Interviewer: An arginine sits on a target helix, near greasy side chains, at this site on LolD, an archaeal lipoprotein-releasing system ATP-binding protein.

The target is: MAEYILEIKDLHKKYDEGTSTEVHALRGLSLTVKKGEMIAIMGPSGCGKSTLLNMIGGLDKFTSGELYINGNEINTLSDNAMSEFRAFNLGFIFQLFNLFDFLSATQNVMVPLLIQRIPKSRAQRQAELLLRELGLGGHLDHTSSQLSGGQQQRVAIARSLVTQPSILLGDEPTGDLDSSTASDIVSLFRRINLENKQTLVLVTHNQWIADHCDRTIRMSDGRVIDDGLGGKINDN

The starting minibinder is: MSLFEKRIKAYGEVFEELNIDPSDEKSAEQVARYFAFHLFFPFSESASLEEIKEKIEKQKELIREIFEELR

Backbone model:
Amino acid sequence: MAEYILEIKDLHKKYDEGTSTEVHALRGLSLTVKKGEMIAIMGPSGCGKSTLLNMIGGLDKFTSGELYINGNEINTLSDNAMSEFRAFNLGFIFQLFNLFDFLSATQNVMVPLLIQRIPKSRAQRQAELLLRELGLGGHLDHTSSQLSGGQQQRVAIARSLVTQPSILLGDEPTGDLDSSTASDIVSLFRRINLENKQTLVLVTHNQWIADHCDRTIRMSDGRVIDDGLGGKINDN
Amino acid sequence: MSLFEKRIKAYGEVFEELNIDPSDEKSAEQVARYFAFHLFFPFSESASLEEIKEKIEKQKELIREIFEELR
């Protein structure tokens, strides 16, 4: 019974290590996230937020340290095991939606289920149910060109949730939305978090999003400088 | 080219080979970006585009089956 769904210990990431162009993007970062937390990660441009999100998402390998998701040390997973782990445990919401614009809302939400080898008819029923729950019951057959930006983001959220991931990751998930639409999406995230005990980790520069989260983690120069728990990080 | 950019390019080439019809270059990139996340294998940052393409080739049949199911 792990208390933390995400646990990061002394994580380092260097690019071009040992060369004159070496960049030390993460500099001994430690961080914990409890199951069911909704957290924001904030910091100035270039502080390592996107690098950290890529490490959590298993999109890039870190140089040293430990990273556990749901009790699994991801650095020890084989390539195939990591690919399977992402498919079943991680959901990702992109700033630019990344919907397949030639697929309907339902078809977009079906894709991750088909990756999991779920039969088409079951994938379709699950996708439609989730889209109705997110207020898109009137838009099941619509493609991206027939959806507003907020509706497109709701489709992307449905797509990321349909596999019931352990952690939902967001990279500036309202960055392309106007303020009222962004507010609606943040309210949706909070509802998903509260109703499903869904863990969310959102990288954002938007303080209003951070204000709706359980805590804000602040980064600078590849380090966590405030973990939002009201005290110093151990061993700082 | 970053590792993530190499993955996007490699998936884009798979889509071209499979005649998955992107409505334009932006749409093809967005589809490739999604698959780069969900089907991606971790590589070292020094991995070449060719090494990445070789690994992704093993996923080509799955990608084809998904889009045939959706037609």

How should I read the trials?

Designer: Every structure and outcome is a model's prediction, plausible but never measured. Each trial is compared with the baseline, the best design so far. That arginine is the target's R86.

Interviewer: Would R33E, S46D, L62K and E69K disrupt binding?

Designer: No, predicted binding looks undisturbed. E33 on helix 2 hydrogen-bonds to target N98, and loop residue D46 makes no steady contact. On helix 3, K62 reaches target I115 but faces like-charged R117, while K69 keeps the backbone hydrogen bond to target K120, which needs no particular charge.

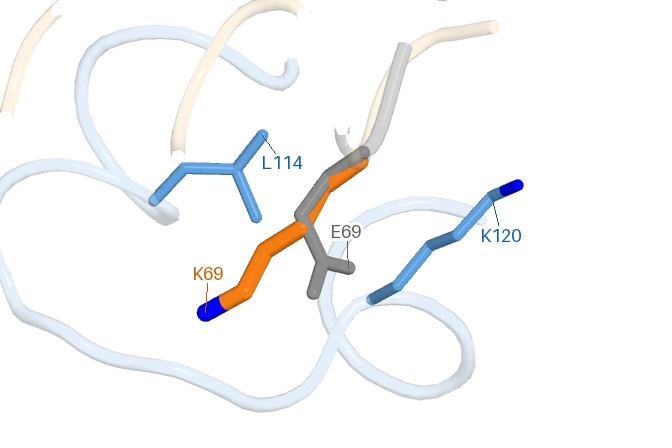
E69K near target L114 and K120, with the old side chain gray, the new orange and target residues blue. These views use one predicted model apiece and draw its polar contacts as dashes; some don't hold up in repeat predictions, and the text doesn't count them.

Interviewer: Are V31I and E45D likely to make the binder stickier?

Designer: No, likely unchanged. I31 on helix 2 still packs against target F100 and F102. The shorter loop residue D45 loses a salt bridge to target K13 and contact with Y15, suggesting neither is essential.

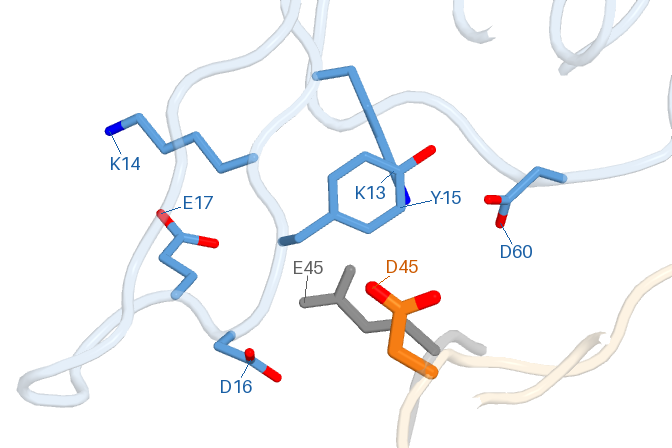
E45D with target K13, Y15 and D60.

Interviewer: Weaker or stronger: the binder with F37I and F40W?

Designer: Neither, by prediction. I37 on helix 2 still covers target L59, F92 and F94, so that patch apparently needs no ring. In the following loop, W40 only grazes the target. Both positions lose backbone hydrogen bonds to R86.

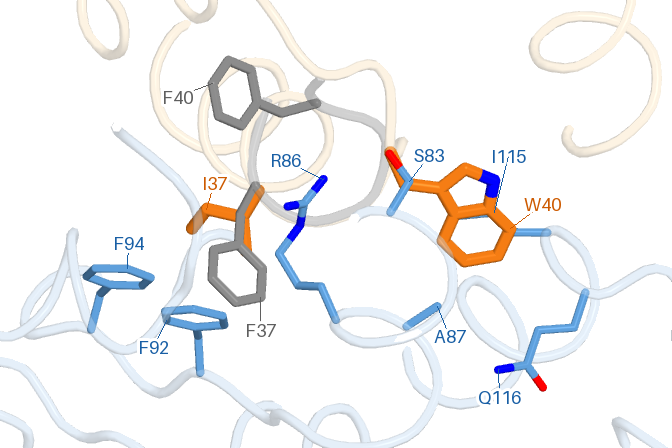
F37I and F40W with target S83, R86, F92 and F94.

Interviewer: Would L39D and F67L disrupt binding?

Designer: Yes, predicted binding suffers badly, and no reliable pose emerges. L39 on helix 2 lay against target I115, and F67 on helix 3 against target F100 and F102. A charge beside I115 could be costly, as could losing the ring.

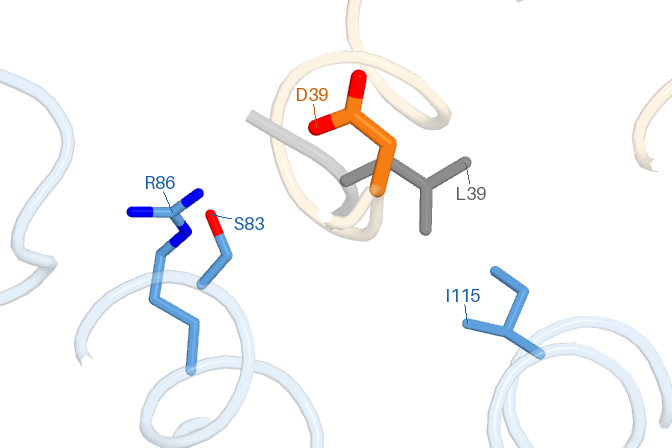
L39D with target S83, R86 and I115.

Interviewer: Are S27Y and F37N, both on helix 2, likely to make it stickier?

Designer: No, likely less sticky, with an uncertain pose. Bulky tyrosine replaces a serine that hydrogen-bonded to target D101, and polar asparagine may suit the greasy patch at target F92 poorly. Either could be responsible.

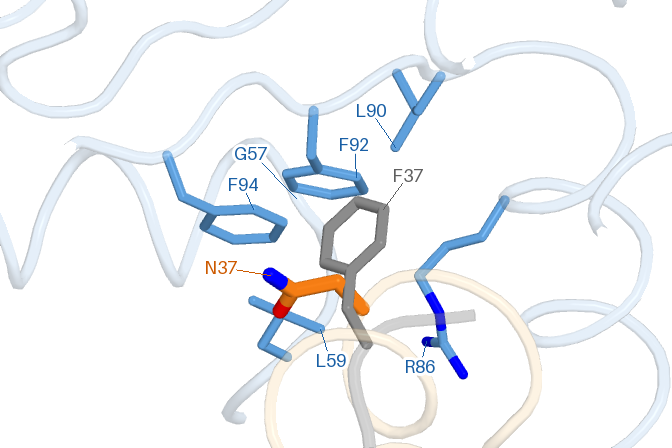
F37N with target L59, F92 and F94.

Interviewer: Weaker or stronger with R7L, Q30R, L39F and E69N?

Designer: Neither, the model suggests. L7 on helix 1 lets go of target L59, while R30 on helix 2 gains a salt bridge to target D101, perhaps compensating. F39 still covers target I115, and N69 keeps the bond to target K120.

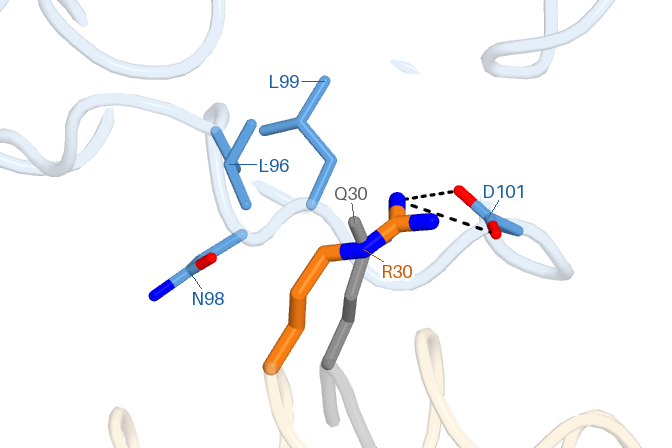
Q30R with target N98 and D101.

Interviewer: Would F37T and F40A disrupt binding?

Designer: No, they enhance predicted binding and enter the baseline. T37 still reaches target L59, F92 and F94. A40 gives up the ring's packing but keeps the backbone bond to R86, and binder L39 gains one to target S83. Smaller side chains may let this stretch settle better.

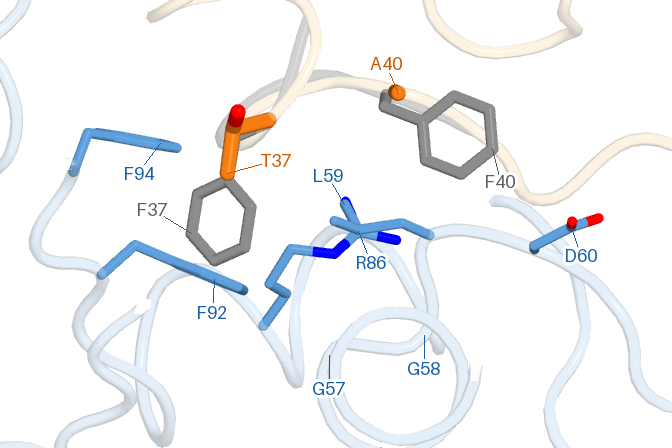
F37T and F40A with target L59, R86, F92 and F94.

Interviewer: Are A40G and I66E likely to make it stickier?

Designer: No, likely far less sticky, and the model cannot place it confidently. Glycine may loosen the loop that bonds to R86, while glutamate puts a charge where I66, on helix 3, packed against target L114 and I115.

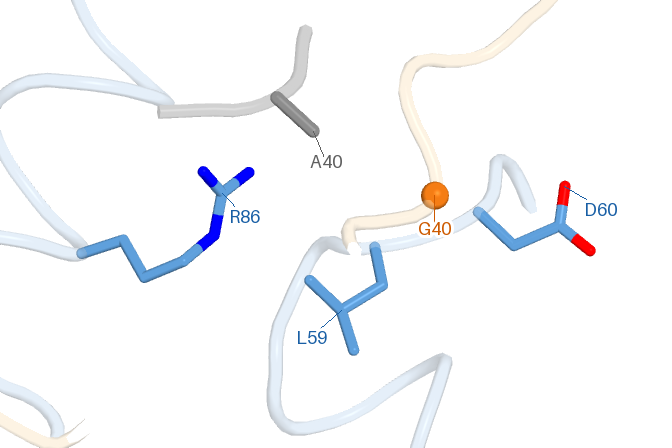
A40G, laid onto the earlier pose, with target L59, D60 and R86.

Interviewer: Weaker or stronger with S27Q, Q30T, H38Q and S44D?

Designer: Stronger, by prediction, so all four carry forward. The longer Q27 hydrogen-bonds to the backbone of target L99 and D101 and packs on F100. T30 stays against target N98. Q38 on helix 2 trades target F92 for a backbone bond to R86, and loop residue D44 brushes target K61. The added bonds plausibly help, though no substitution is isolated.

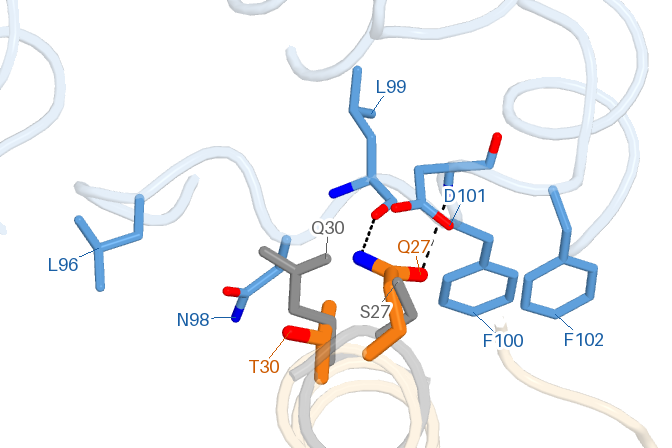
S27Q and Q30T with target N98, L99, F100 and D101.

Interviewer: Would E45I and E69Q disrupt binding?

Designer: Yes, predicted binding falls sharply. I45 loses target K13 and Y15, Q69 keeps its bond to target K120, and binder L39 loses its bond to target S83. D45 shed the same partners harmlessly, so the contacts don't fully explain this drop.

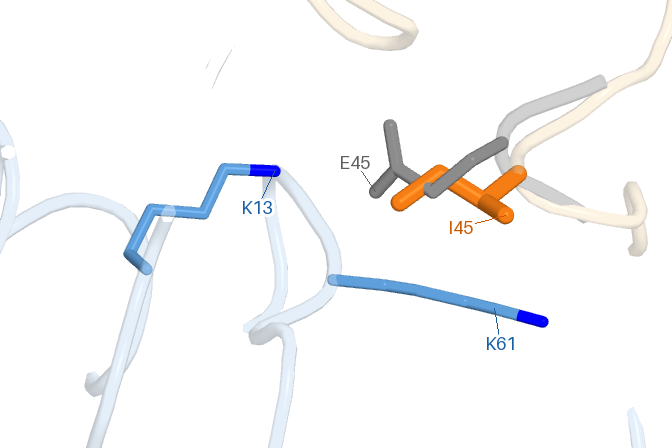
E45I with target K13 and K61, the old binder laid onto the new pose.

Interviewer: Are P22A and S23G, in the loop before helix 2, likely to make it stickier?

Designer: Yes, likely stickier, and both join the baseline. A22 packs on target F102, which proline only skimmed, although G23 gives up a hydrogen bond to target D101. A more flexible loop may fit better.

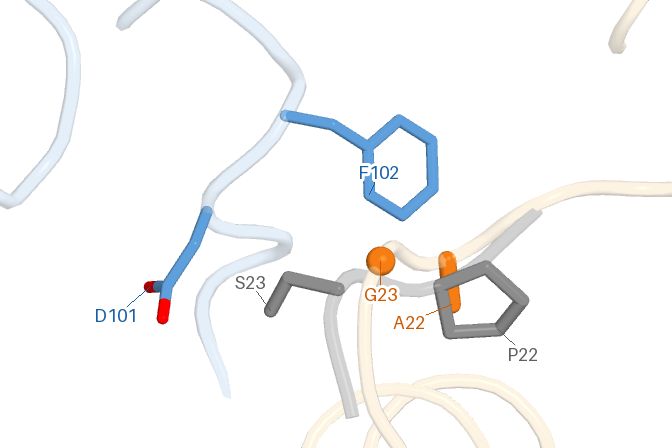
P22A and S23G with target D101 and F102.

Interviewer: Weaker or stronger with A22G and F67Y?

Designer: Much weaker, the model predicts. G22 lacks the methyl group that met target F102. Y67 still touches that ring but brings a hydroxyl to a greasy surface. Binder contacts with target S83 and I115 also slip, so the fit may suffer more widely.

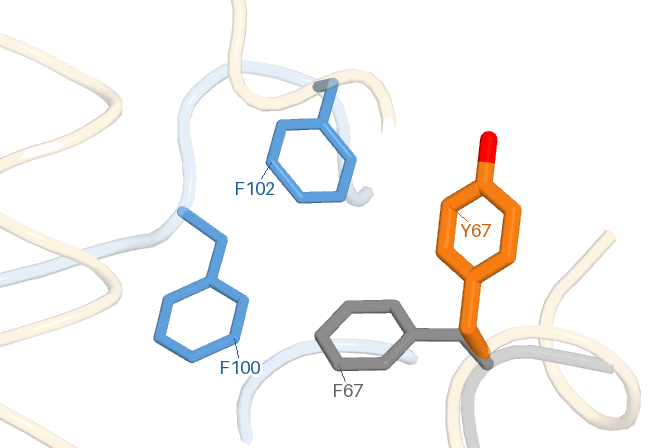
F67Y with target F100 and F102.

Interviewer: Would the loop substitutions F41V and F43L disrupt binding?

Designer: No, modelled binding looks undisturbed. V41 keeps target D79 but loses N80 and S83, and position 43 stays at the fringe, near target K61. Neither ring seems necessary.

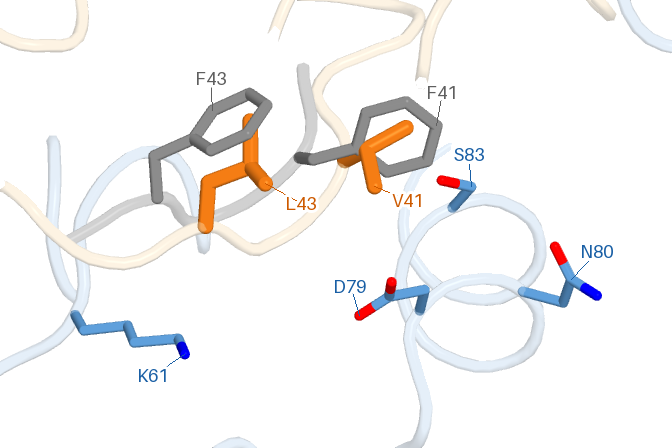
F41V and F43L with target K61, D79, N80 and S83.

Interviewer: Are E69N and R71K likely to make it stickier?

Designer: No, likely unchanged. N69 rests on target L114 and K120, while K71, at the binder's tip, takes over the backbone bond to K120, apparently an even exchange.

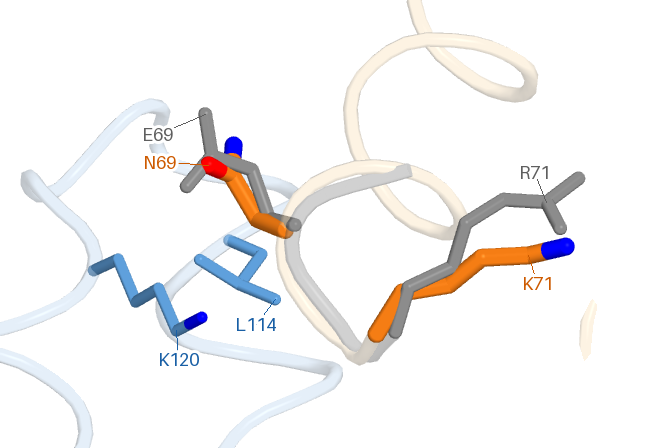
E69N and R71K with target L114 and K120.

Interviewer: Weaker or stronger with A36F, T37L, L39S and F43Y?

Designer: Far weaker, by prediction. F36 on helix 2 and Y43 find no steady partner, and L37 loses target F92. S39 loses both target I115 and the bond to S83. That fits a need for a greasy residue at 39, but the other substitutions could contribute.

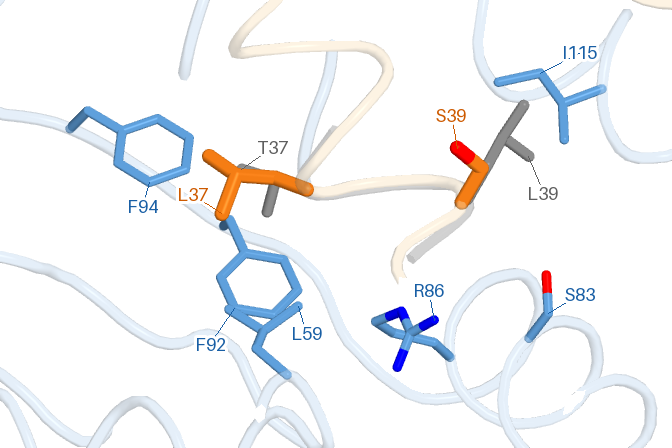
T37L and L39S with target L59, S83, F92 and I115.

Interviewer: Would Q27R, A40E, F43V and I66L disrupt binding?

Designer: Yes, severely in the model. R27 gains a salt bridge to target D101 but loses glutamine's bonds to the target backbone. E40 keeps its bond to R86, V43 stays peripheral, and L66 shifts from target I115 to V111. Charge pairing may not make up for the lost fit.

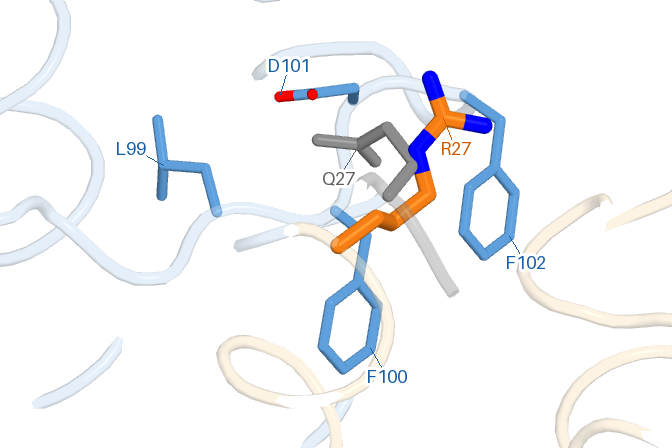
Q27R with target L99, F100, D101 and F102.

Interviewer: Are A22E, F43R, I66E and R71Q likely to make it stickier?

Designer: No, likely far less sticky, and the pose shifts. R43 packs extensively and forms a salt bridge with target D79. However, E22 loses target F102, E66 loses target I115, and Q71 hardly reaches the target. Charges at those two greasy contacts probably outweigh the gain.

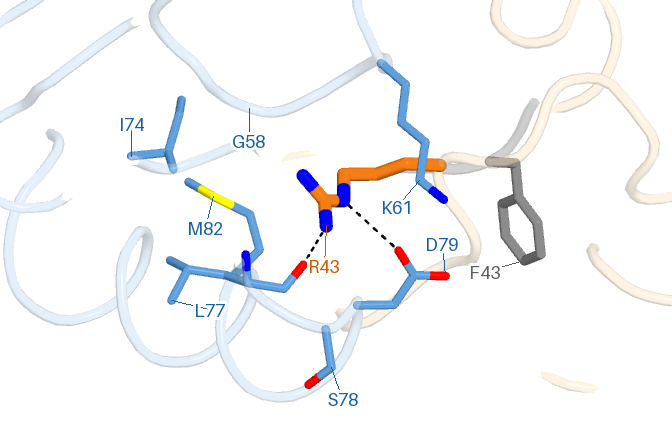
F43R with target K61, L77, D79 and M82.

Interviewer: Which design comes out best?

Designer: The one with P22A, S23G, S27Q, Q30T, F37T, H38Q, F40A and S44D, predicted to bind far better than the start, with a confidently modelled interface.

Its sequence is: MSLFEKRIKAYGEVFEELNIDAGDEKQAETVARYFATQLAFPFDESASLEEIKEKIEKQKELIREIFEELR

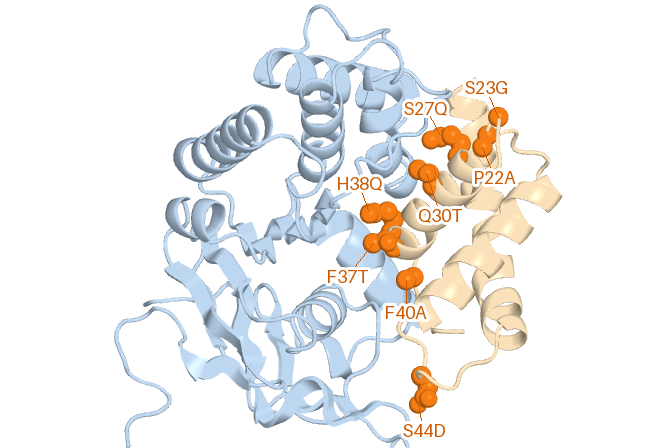
The final complex, target pale blue and binder pale orange, with side chains that differ from the start as orange spheres.

Interviewer: What does this target want from a binder?

Designer: The predictions favor greasy side chains along target F100, F102, L114 and I115, supplied by binder A22, V31, Y34, F35, L39, I66, F67 and L70. They favor glutamine at 27 to reach the target's loop backbone, and compact T37 and A40, with binder residues 38 to 40 making backbone bonds to target R86 and S83. Binder positions 41, 43 and 71 tolerate some change.

Since substitutions came in groups, the cautions are inferences: avoid charges at 22, 39 and 66, glycine at 22 or 40, and replacing F67. An added salt bridge is not expected to rescue lost packing.